# Antibody Fv substitutions against a putative pterin-4-alpha-carbinolamine dehydratase

The antibody Fv covers several strands, with the neighboring loops and parts of helices, on a putative pterin-4-alpha-carbinolamine dehydratase from an unclassified Limnohabitans. All structures and binding effects described here are computed, and none has been checked by experiment.

Target sequence: MSNDLLSTDQVEDCLKNLHQWTCNFSDLYISKVWRFESYQTAIAMLVKVSELADRQNHHPEITSSYTQVRIKLWTHDAQGLTRKDFELAKAIDQLVEQEFLPTK

Starting design: VH: QVQLVQSGAEVKKPGASVKVSCRASGYTLTNYLISWVRQAPGQGLEWMGWIFPNGDIKDYSQKLQGRVTMTTDTSTNTVYMELRTLQSDDTAVYYCARDDFDGEASYFFYPMGVWGQGTTVTVSS VL: DVVMTQSPLSLPVTLGQPASISCRSSQSLLYSSGKNFLNWFQQGPGQSPRRLIYKASDRSSGVPDRFSGSGSGTDFTLKISRVEAEDVGVYYCMQDFTSRFTFGGGTKVEIK

Co-folded model of the target and the binder:
Amino acid sequence: MSNDLLSTDQVEDCLKNLHQWTCNFSDLYISKVWRFESYQTAIAMLVKVSELADRQNHHPEITSSYTQVRIKLWTHDAQGLTRKDFELAKAIDQLVEQEFLPTK
Amino acid sequence: QVQLVQSGAEVKKPGASVKVSCRASGYTLTNYLISWVRQAPGQGLEWMGWIFPNGDIKDYSQKLQGRVTMTTDTSTNTVYMELRTLQSDDTAVYYCARDDFDGEASYFFYPMGVWGQGTTVTVSS
Amino acid sequence: DVVMTQSPLSLPVTLGQPASISCRSSQSLLYSSGKNFLNWFQQGPGQSPRRLIYKASDRSSGVPDRFSGSGSGTDFTLKISRVEAEDVGVYYCMQDFTSRFTFGGGTKVEIK
Repeated sequence: MSNDLLSTDQVEDCLKNLHQWTCNFSDLYISKVWRFESYQTAIAMLVKVSELADRQNHHPEITSSYTQVRIKLWTHDAQGLTRKDFELAKAIDQLVEQEFLPTK
Repeated sequence: QVQLVQSGAEVKKPGASVKVSCRASGYTLTNYLISWVRQAPGQGLEWMGWIFPNGDIKDYSQKLQGRVTMTTDTSTNTVYMELRTLQSDDTAVYYCARDDFDGEASYFFYPMGVWGQGTTVTVSS
Repeated sequence: DVVMTQSPLSLPVTLGQPASISCRSSQSLLYSSGKNFLNWFQQGPGQSPRRLIYKASDRSSGVPDRFSGSGSGTDFTLKISRVEAEDVGVYYCMQDFTSRFTFGGGTKVEIK
């Protein structure tokens, strides 16, 4: 069952364990946005996410807009969502928590 | 003074649509998460959805998915909520509410810190 | 969706006495950073809601310190240390852990 396309129910189960990731069920991707204190912090987060993506060999669509970073995840080969998308989503959340905690 | 100003009361017939506006004064809405909440007479608060105008990112309640659309007009600093195929149980006061940054705001949105005055929508035959 | 259950539904209070409202979620709202994504709102008669508490225990700007929030995971409490006449209204908890927010059913506070 490698590279398995997830069912709607499986996607919903995965989402309930993620903090504020949304799903577009028409286009079959998940996404999240972060708002940072500065442009430099947003770019630093984007760079760290790119390194994580290379390590997992799974690459998101990343949009940077000043202090905001949006990440979209889907599995090209499956033309939808697989466990790789949710694994990377969870890893990104952990990265932000570990390395980008607010100063307060 | 920070305010969210909503459009005026509406009376609609079943099957029609309503579009409620929410305009910010004193600051730009594009970098804030805007939620819509409604309250039927004598009932509790019901979350309808949120929109983050930059990047047109949004989510809707499962109950209203397919009937609700939230949009923005950055030129007028306004967010819209449209509810289609109205029924009598859509009679409610509709509120918009914006996040705020009076806490640890770097990574998280702290929703509904600033509220609009509400818009009464009555659906009757 | 995450179900939020409040108790009691109605809370008659005596001026100057403490009051306590309970909120329970159908899943943990505790994020790995130690933060709980639970909010408390107050709605006076004929008024828009206002947020009292976010992150389970942080007071919003301008909220008197007689209001305090506590709890973690699935069980949360809003306390009013000394009820004042202006505290009459309906109180709602809300979770924002998931992308689809959900409110509790509300607790009506009234002076007896």

Numbering runs sequentially along each chain rather than following an antibody scheme. Each candidate is made from, and compared with, the incumbent, the best design so far.

## 1. Heavy-chain T28S, F52S and F108S

Heavy-chain F52 in CDR-H2 rests against target V33 and Q68, F108 in CDR-H3 meets target H19, and T28 in CDR-H1 has no stable contact. Replacing all three with serine is predicted to be severely damaging. No reliable binding pose emerges, plausibly because serine cannot replace the aromatic packing, although the individual effects are unresolved.

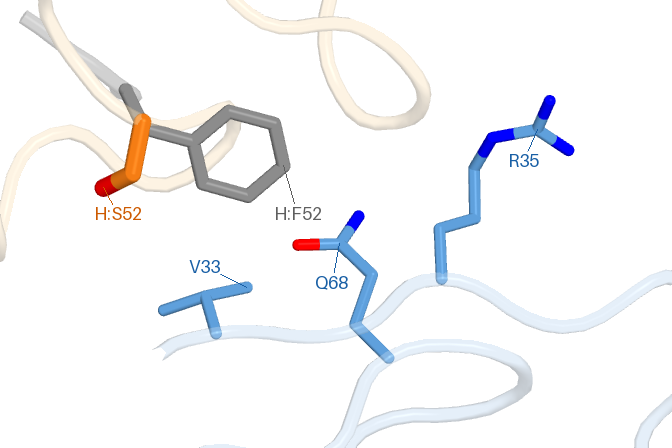
Heavy-chain F52S is shown with the old side chain gray, the new one orange, and target V33, R35 and Q68 blue. Only one of the repeated predictions is pictured each time, with dashes for its possible hydrogen bonds; the text follows the consensus of the predictions, so the two can differ.

## 2. Heavy-chain F52S and light-chain S99A

Heavy-chain F52S again removes the ring over target V33 and Q68. Light-chain S99A alters a CDR-L3 serine that touches target Q20 and T22 and hydrogen-bonds to the W21 backbone. The pair is computed to be highly unfavorable, and the complex cannot be modeled with confidence. Suspicion falls on the recurring F52S, but it is never tested alone.

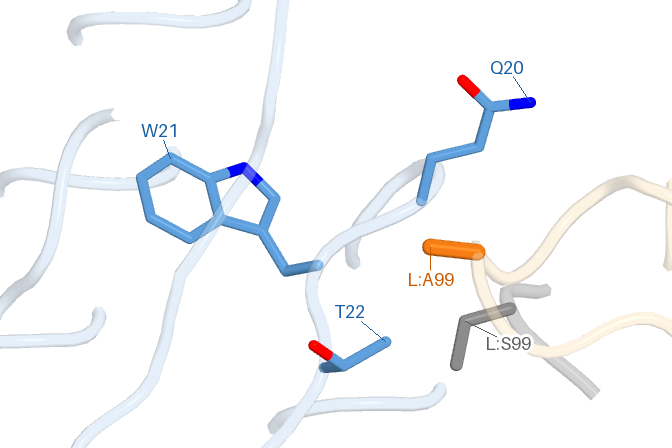
Light-chain S99A appears beside target Q20, W21 and T22.

## 3. Heavy-chain Y32V and light-chain Y31K

Heavy-chain Y32 in CDR-H1 grazes target R35, while light-chain Y31 in CDR-L1 lies against target H19. With valine and lysine in their places, the candidate is expected to be a much weaker binder. Its placement on the target is uncertain, but losing the ring beside H19 may contribute.

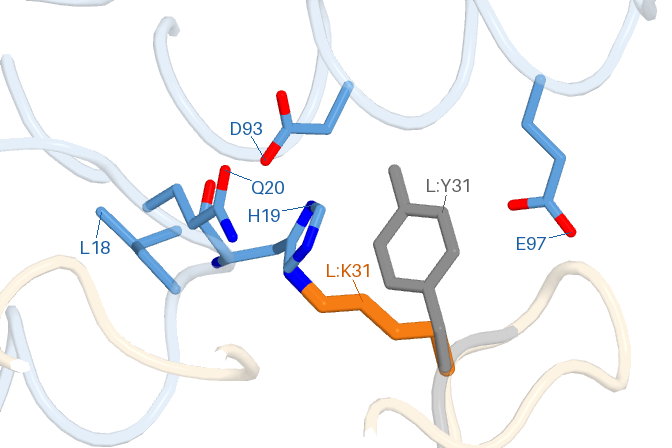
Light-chain Y31K is overlaid on the incumbent's pose, near target H19, D93 and E97.

## 4. Heavy-chain S106T and Y107Q

In CDR-H3, heavy-chain S106 hydrogen-bonds to target E37. Heavy-chain Y107 covers target F36, V96, F100, L101 and P102 and bonds to the F100 backbone. Modeling predicts the two substitutions to be very damaging and yields no dependable pose. Polar glutamine may suit this hydrophobic patch poorly, though S106T could also contribute.

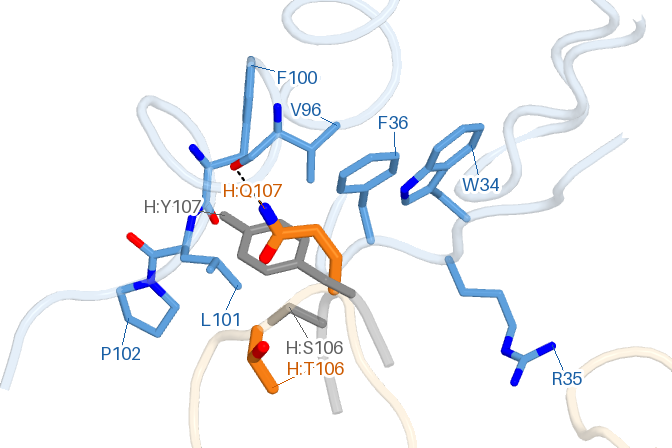
Heavy-chain Y107Q and S106T are drawn with target F36, V96, F100, L101 and P102.

## 5. Light-chain F97M, T98V and S99K

In CDR-L3, light-chain F97 contacts target H19 and pairs backbones with Q20. Light-chain T98 skims target K16 and Q20, and light-chain S99 lies along target Q20 to T22. Changing all three is computed to be strongly unfavorable. No trustworthy complex results, so crowding by lysine and loss of the ring are only possible explanations.

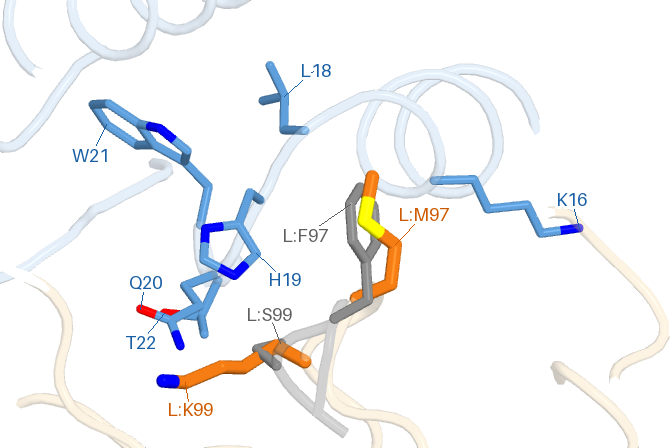
Light-chain S99K and F97M appear with target H19, Q20, W21 and T22.

## 6. Heavy-chain S106K and F108Y

Lysine replaces the heavy-chain serine bonded to target E37, and the ring beside target H19 acquires a hydroxyl. A far weaker binder is expected. Heavy-chain K106 forms a salt bridge with target E37 and Y108 hydrogen-bonds to target H19, but heavy-chain F109 loses target V33. The new polar bonds may not repay the lost packing and the cost of shedding water.

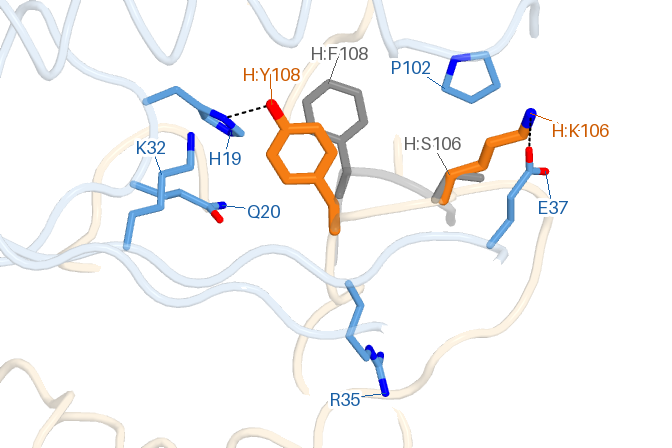
Heavy-chain F108Y and S106K are shown near target H19, R35 and E37.

## 7. Heavy-chain N31S, D59N and F108M

Heavy-chain N31 in CDR-H1 hydrogen-bonds to target Q68 and, through its backbone, to R35. Heavy-chain D59 in CDR-H2 touches target T22, and F108 meets target H19. This combination is predicted to be severely damaging.

Heavy-chain N59 keeps its contact, but S31 loses target Q68 and M108 finds no steady partner. Heavy-chain D99 also loses its salt bridge to target R35, and F109 leaves target V33. Several losses probably add up.

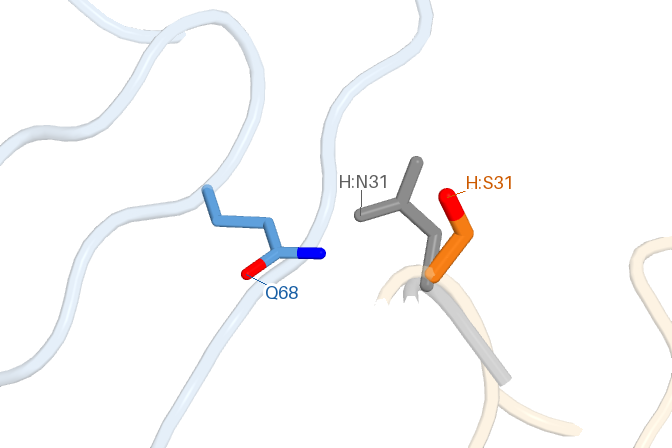
Heavy-chain N31S is drawn beside target Q68.

## 8. Heavy-chain S106R and F109A

Heavy-chain S106 bonds to target E37, and F109, also in CDR-H3, lies across target V33 and R35. The substitutions are computed to be unfavorable. Arginine makes a salt bridge with E37, whereas alanine has no lasting contact, and heavy-chain D59 leaves target T22. Again, a charge pair at E37 seems insufficient to offset lost packing.

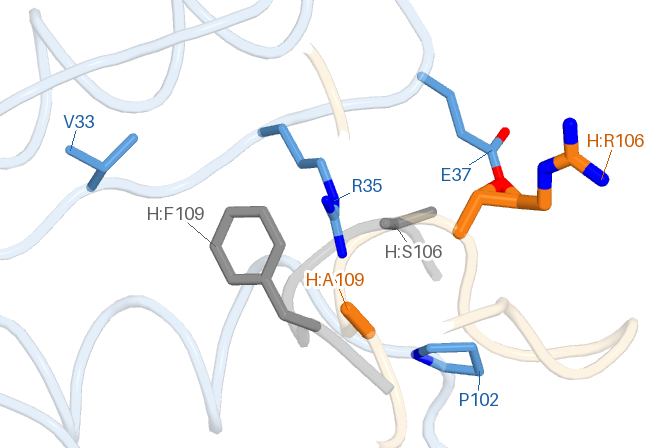
Heavy-chain S106R and F109A appear with target V33, R35 and E37.

## 9. Heavy-chain D99G with light-chain S33T and S99I

Heavy-chain D99 in CDR-H3 forms a salt bridge with target R35. Light-chain S33 in CDR-L1 touches and bonds to target E97, and light-chain S99 adjoins target Q20 to T22. The candidate is expected to bind much more weakly, and its pose is unresolved. Glycine may loosen CDR-H3, or isoleucine may crowd the target, but no contacts are available to decide.

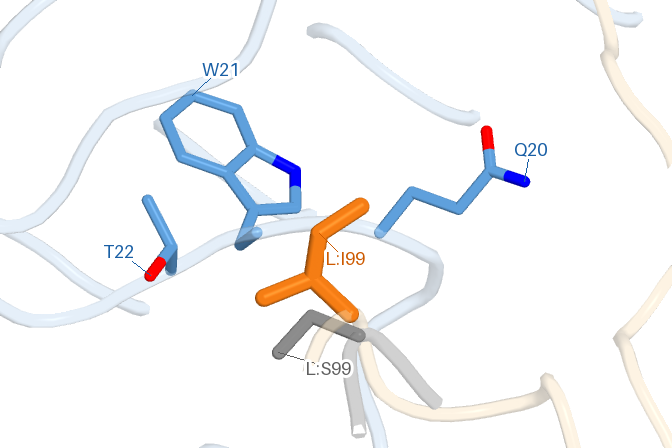
Light-chain S99I is shown with target Q20, W21 and T22.

## 10. Heavy-chain G55F and Y107V

Heavy-chain G55 in CDR-H2 only brushes target R70, while Y107 covers the hydrophobic patch around target F36 and L101. Together, the substitutions are predicted to be advantageous, and this candidate becomes the incumbent.

Heavy-chain F55 spreads over target V33, T63, S65, Q68, V69 and R70, and V107 contacts target W34, F36 and L101. The gain plausibly comes from covering more strand surface while position 107 stays nonpolar, although neither change is isolated.

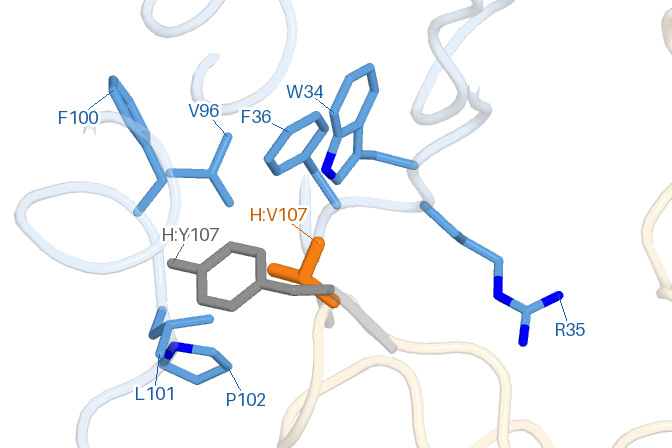
Heavy-chain Y107V appears among target W34, F36, V96, F100, L101 and P102.

## 11. Heavy-chain L33R and light-chain S99A

Heavy-chain L33 in CDR-H1 has no consistent partner, and light-chain S99 now simply rests on target Q20 and T22. This pair is computed to be favorable, and both substitutions are carried forward.

Heavy-chain R33 hydrogen-bonds to target Q20, while light-chain A99 preserves the serine's packing. Target R35 gains a bond to the heavy-chain E104 backbone but loses its links to heavy-chain N31 and D99. Arginine's reach may explain the benefit, and the result further implicates F52S in candidate 2.

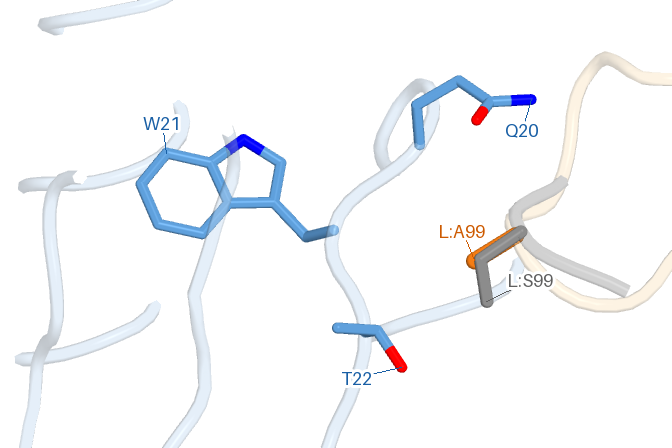
Light-chain S99A is drawn against target Q20, W21 and T22.

## 12. Heavy-chain F108L with light-chain S33A and F97H

Heavy-chain F108 now touches target H19 and L101. Light-chain S33 hydrogen-bonds to target E97, and light-chain F97 lies against target L18 and H19 while pairing backbones with Q20. The expected result is a weaker binder.

Leucine retains both partners, but alanine scarcely reaches E97 and histidine keeps only the backbone bond. The light-chain losses are therefore the likelier cause.

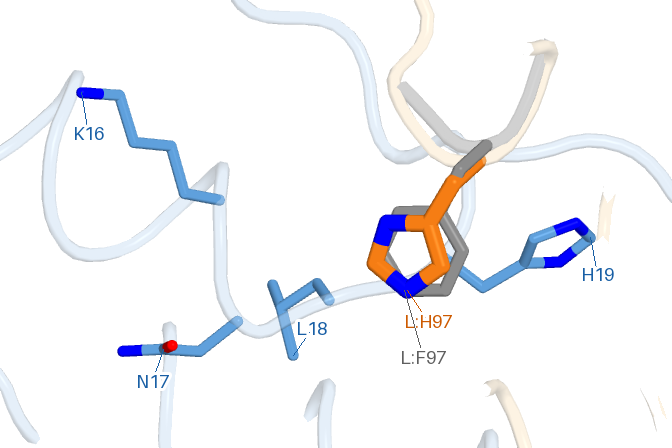
Light-chain F97H is shown beside target K16, N17, L18 and H19.

## 13. Heavy-chain N31D and I57E with light-chain F37S

The heavy-chain N31 backbone now bonds to target Q68, and I57 in CDR-H2 leans on target R70. Light-chain F37 in CDR-L1 contacts target H19. The three substitutions are predicted to be advantageous and enter the incumbent.

Heavy-chain E57 forms a salt bridge with target R70 and hydrogen bonds with target Y29 and S31. Heavy-chain D31 keeps its backbone bond, light-chain S37 hydrogen-bonds to target H19, and heavy-chain V107 pairs backbones with target R35. The glutamate network is an attractive explanation, though the credit cannot be divided.

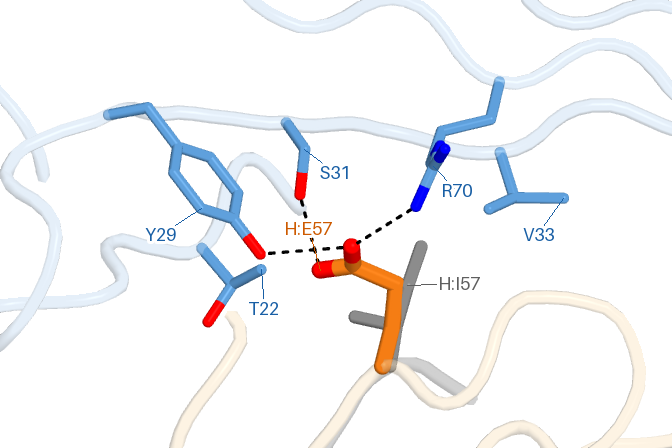
Heavy-chain I57E appears with target Y29, S31 and R70.

## 14. Light-chain S32T, D96N and R100K

Light-chain S32 in CDR-L1 hydrogen-bonds to target E97. In CDR-L3, the D96 backbone bonds to target Q20, and R100 grazes target F25. These substitutions are predicted to be tolerated, with no clear gain, so the incumbent stands. Both bonds persist, threonine adds packing on E97, and lysine has no stable contact. The changes seem to preserve the interactions that matter.

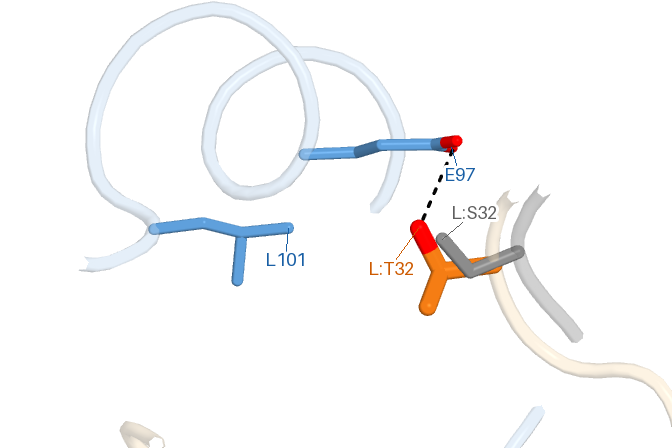
Light-chain S32T is drawn near target E97 and L101.

## 15. Light-chain Y31D and F101G

Light-chain Y31 rests on target H19, while light-chain F101 in CDR-L3 makes marginal contact with target Q20. Their replacement is computed to be unfavorable. Aspartate sits close to the like-charged target E97, glycine has no steady partner, and heavy-chain V107 loses its backbone bond to target R35. Repulsion and lost aromatic packing probably contribute, and glycine may also loosen the loop.

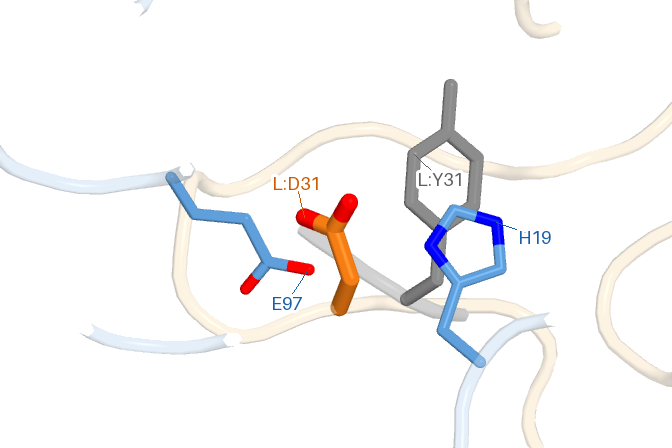
Light-chain Y31D appears with target H19 and E97.

## 16. Heavy-chain F55N with light-chain Q27H and S32G

Heavy-chain F55 covers target V33, T63, S65, Q68 and R70. In CDR-L1, light-chain Q27 bonds to the target K16 backbone and S32 to target E97. This candidate is expected to be a much weaker binder.

Asparagine reaches only R70, histidine touches K16 without the bond, and glycine hardly meets E97. Heavy-chain R33 and N54 also lose their hydrogen bonds to the target. Alongside candidate 10, this suggests that the ring at position 55 matters, though other losses accompany its removal.

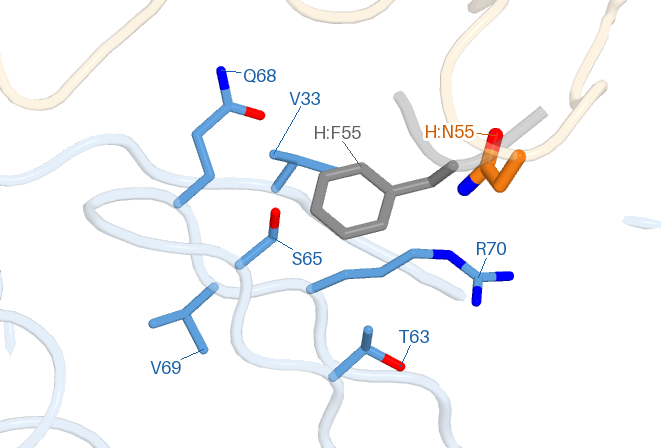
Heavy-chain F55N is shown with target V33, T63, S65, Q68 and R70.

## 17. Heavy-chain E57L and F109Y

Heavy-chain E57 bonds to target Y29, S31 and R70, and heavy-chain F109 lies on target V33, W34 and R35. The pair is computed to be roughly neutral and is not carried forward.

Leucine trades the polar network for packing on target T22 and S31, while tyrosine keeps the ring's contacts and adds a hydrogen bond to target Q68. Either each change is tolerated or their effects cancel.

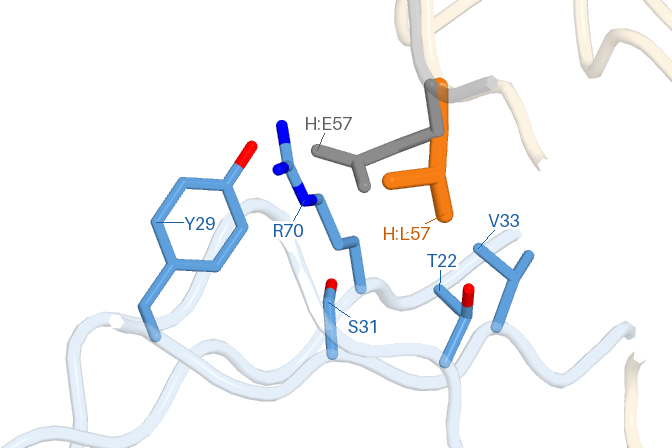
Heavy-chain E57L is drawn with target T22, Y29, S31 and R70.

## The final design and what the predictions favor

Candidate 13 is the best design overall. It carries heavy-chain N31D, L33R, G55F, I57E and Y107V with light-chain F37S and S99A. Its interface is modeled confidently, and it is expected to be a much stronger binder than the starting design.

Final design: VH: QVQLVQSGAEVKKPGASVKVSCRASGYTLTDYRISWVRQAPGQGLEWMGWIFPNFDEKDYSQKLQGRVTMTTDTSTNTVYMELRTLQSDDTAVYYCARDDFDGEASVFFYPMGVWGQGTTVTVSS VL: DVVMTQSPLSLPVTLGQPASISCRSSQSLLYSSGKNSLNWFQQGPGQSPRRLIYKASDRSSGVPDRFSGSGSGTDFTLKISRVEAEDVGVYYCMQDFTARFTFGGGTKVEIK

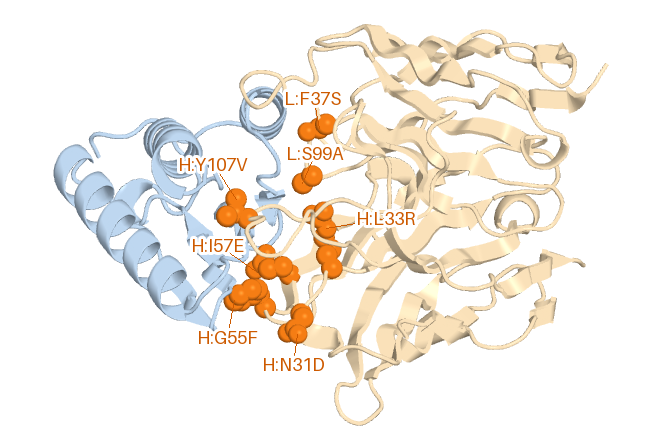
The whole final complex shows the target in pale blue, the binder in pale orange, and side chains that differ from the start as orange spheres.

The predictions favor aromatic coverage of the strands around target V33 and Q68, supplied by heavy-chain F52, F55 and a ring at 109. Around target H19, they favor keeping heavy-chain F108 and light-chain Y31 and F97. Valine appears sufficient at heavy-chain 107 beside target F36, and a small residue suits light-chain 99 beside target T22.

Favored polar partners include heavy-chain R33 for target Q20 and serine or threonine at light-chain 32 for target E97. Glutamate at heavy-chain 57 complements target R70, although leucine does comparably when paired with F109Y.

Because substitutions are always combined, these preferences remain inferences. The predictions disfavor candidates that strip the key rings, put a bulky residue at light-chain 99, place an acid near target E97, or gain a salt bridge to target E37 while losing packing on V33.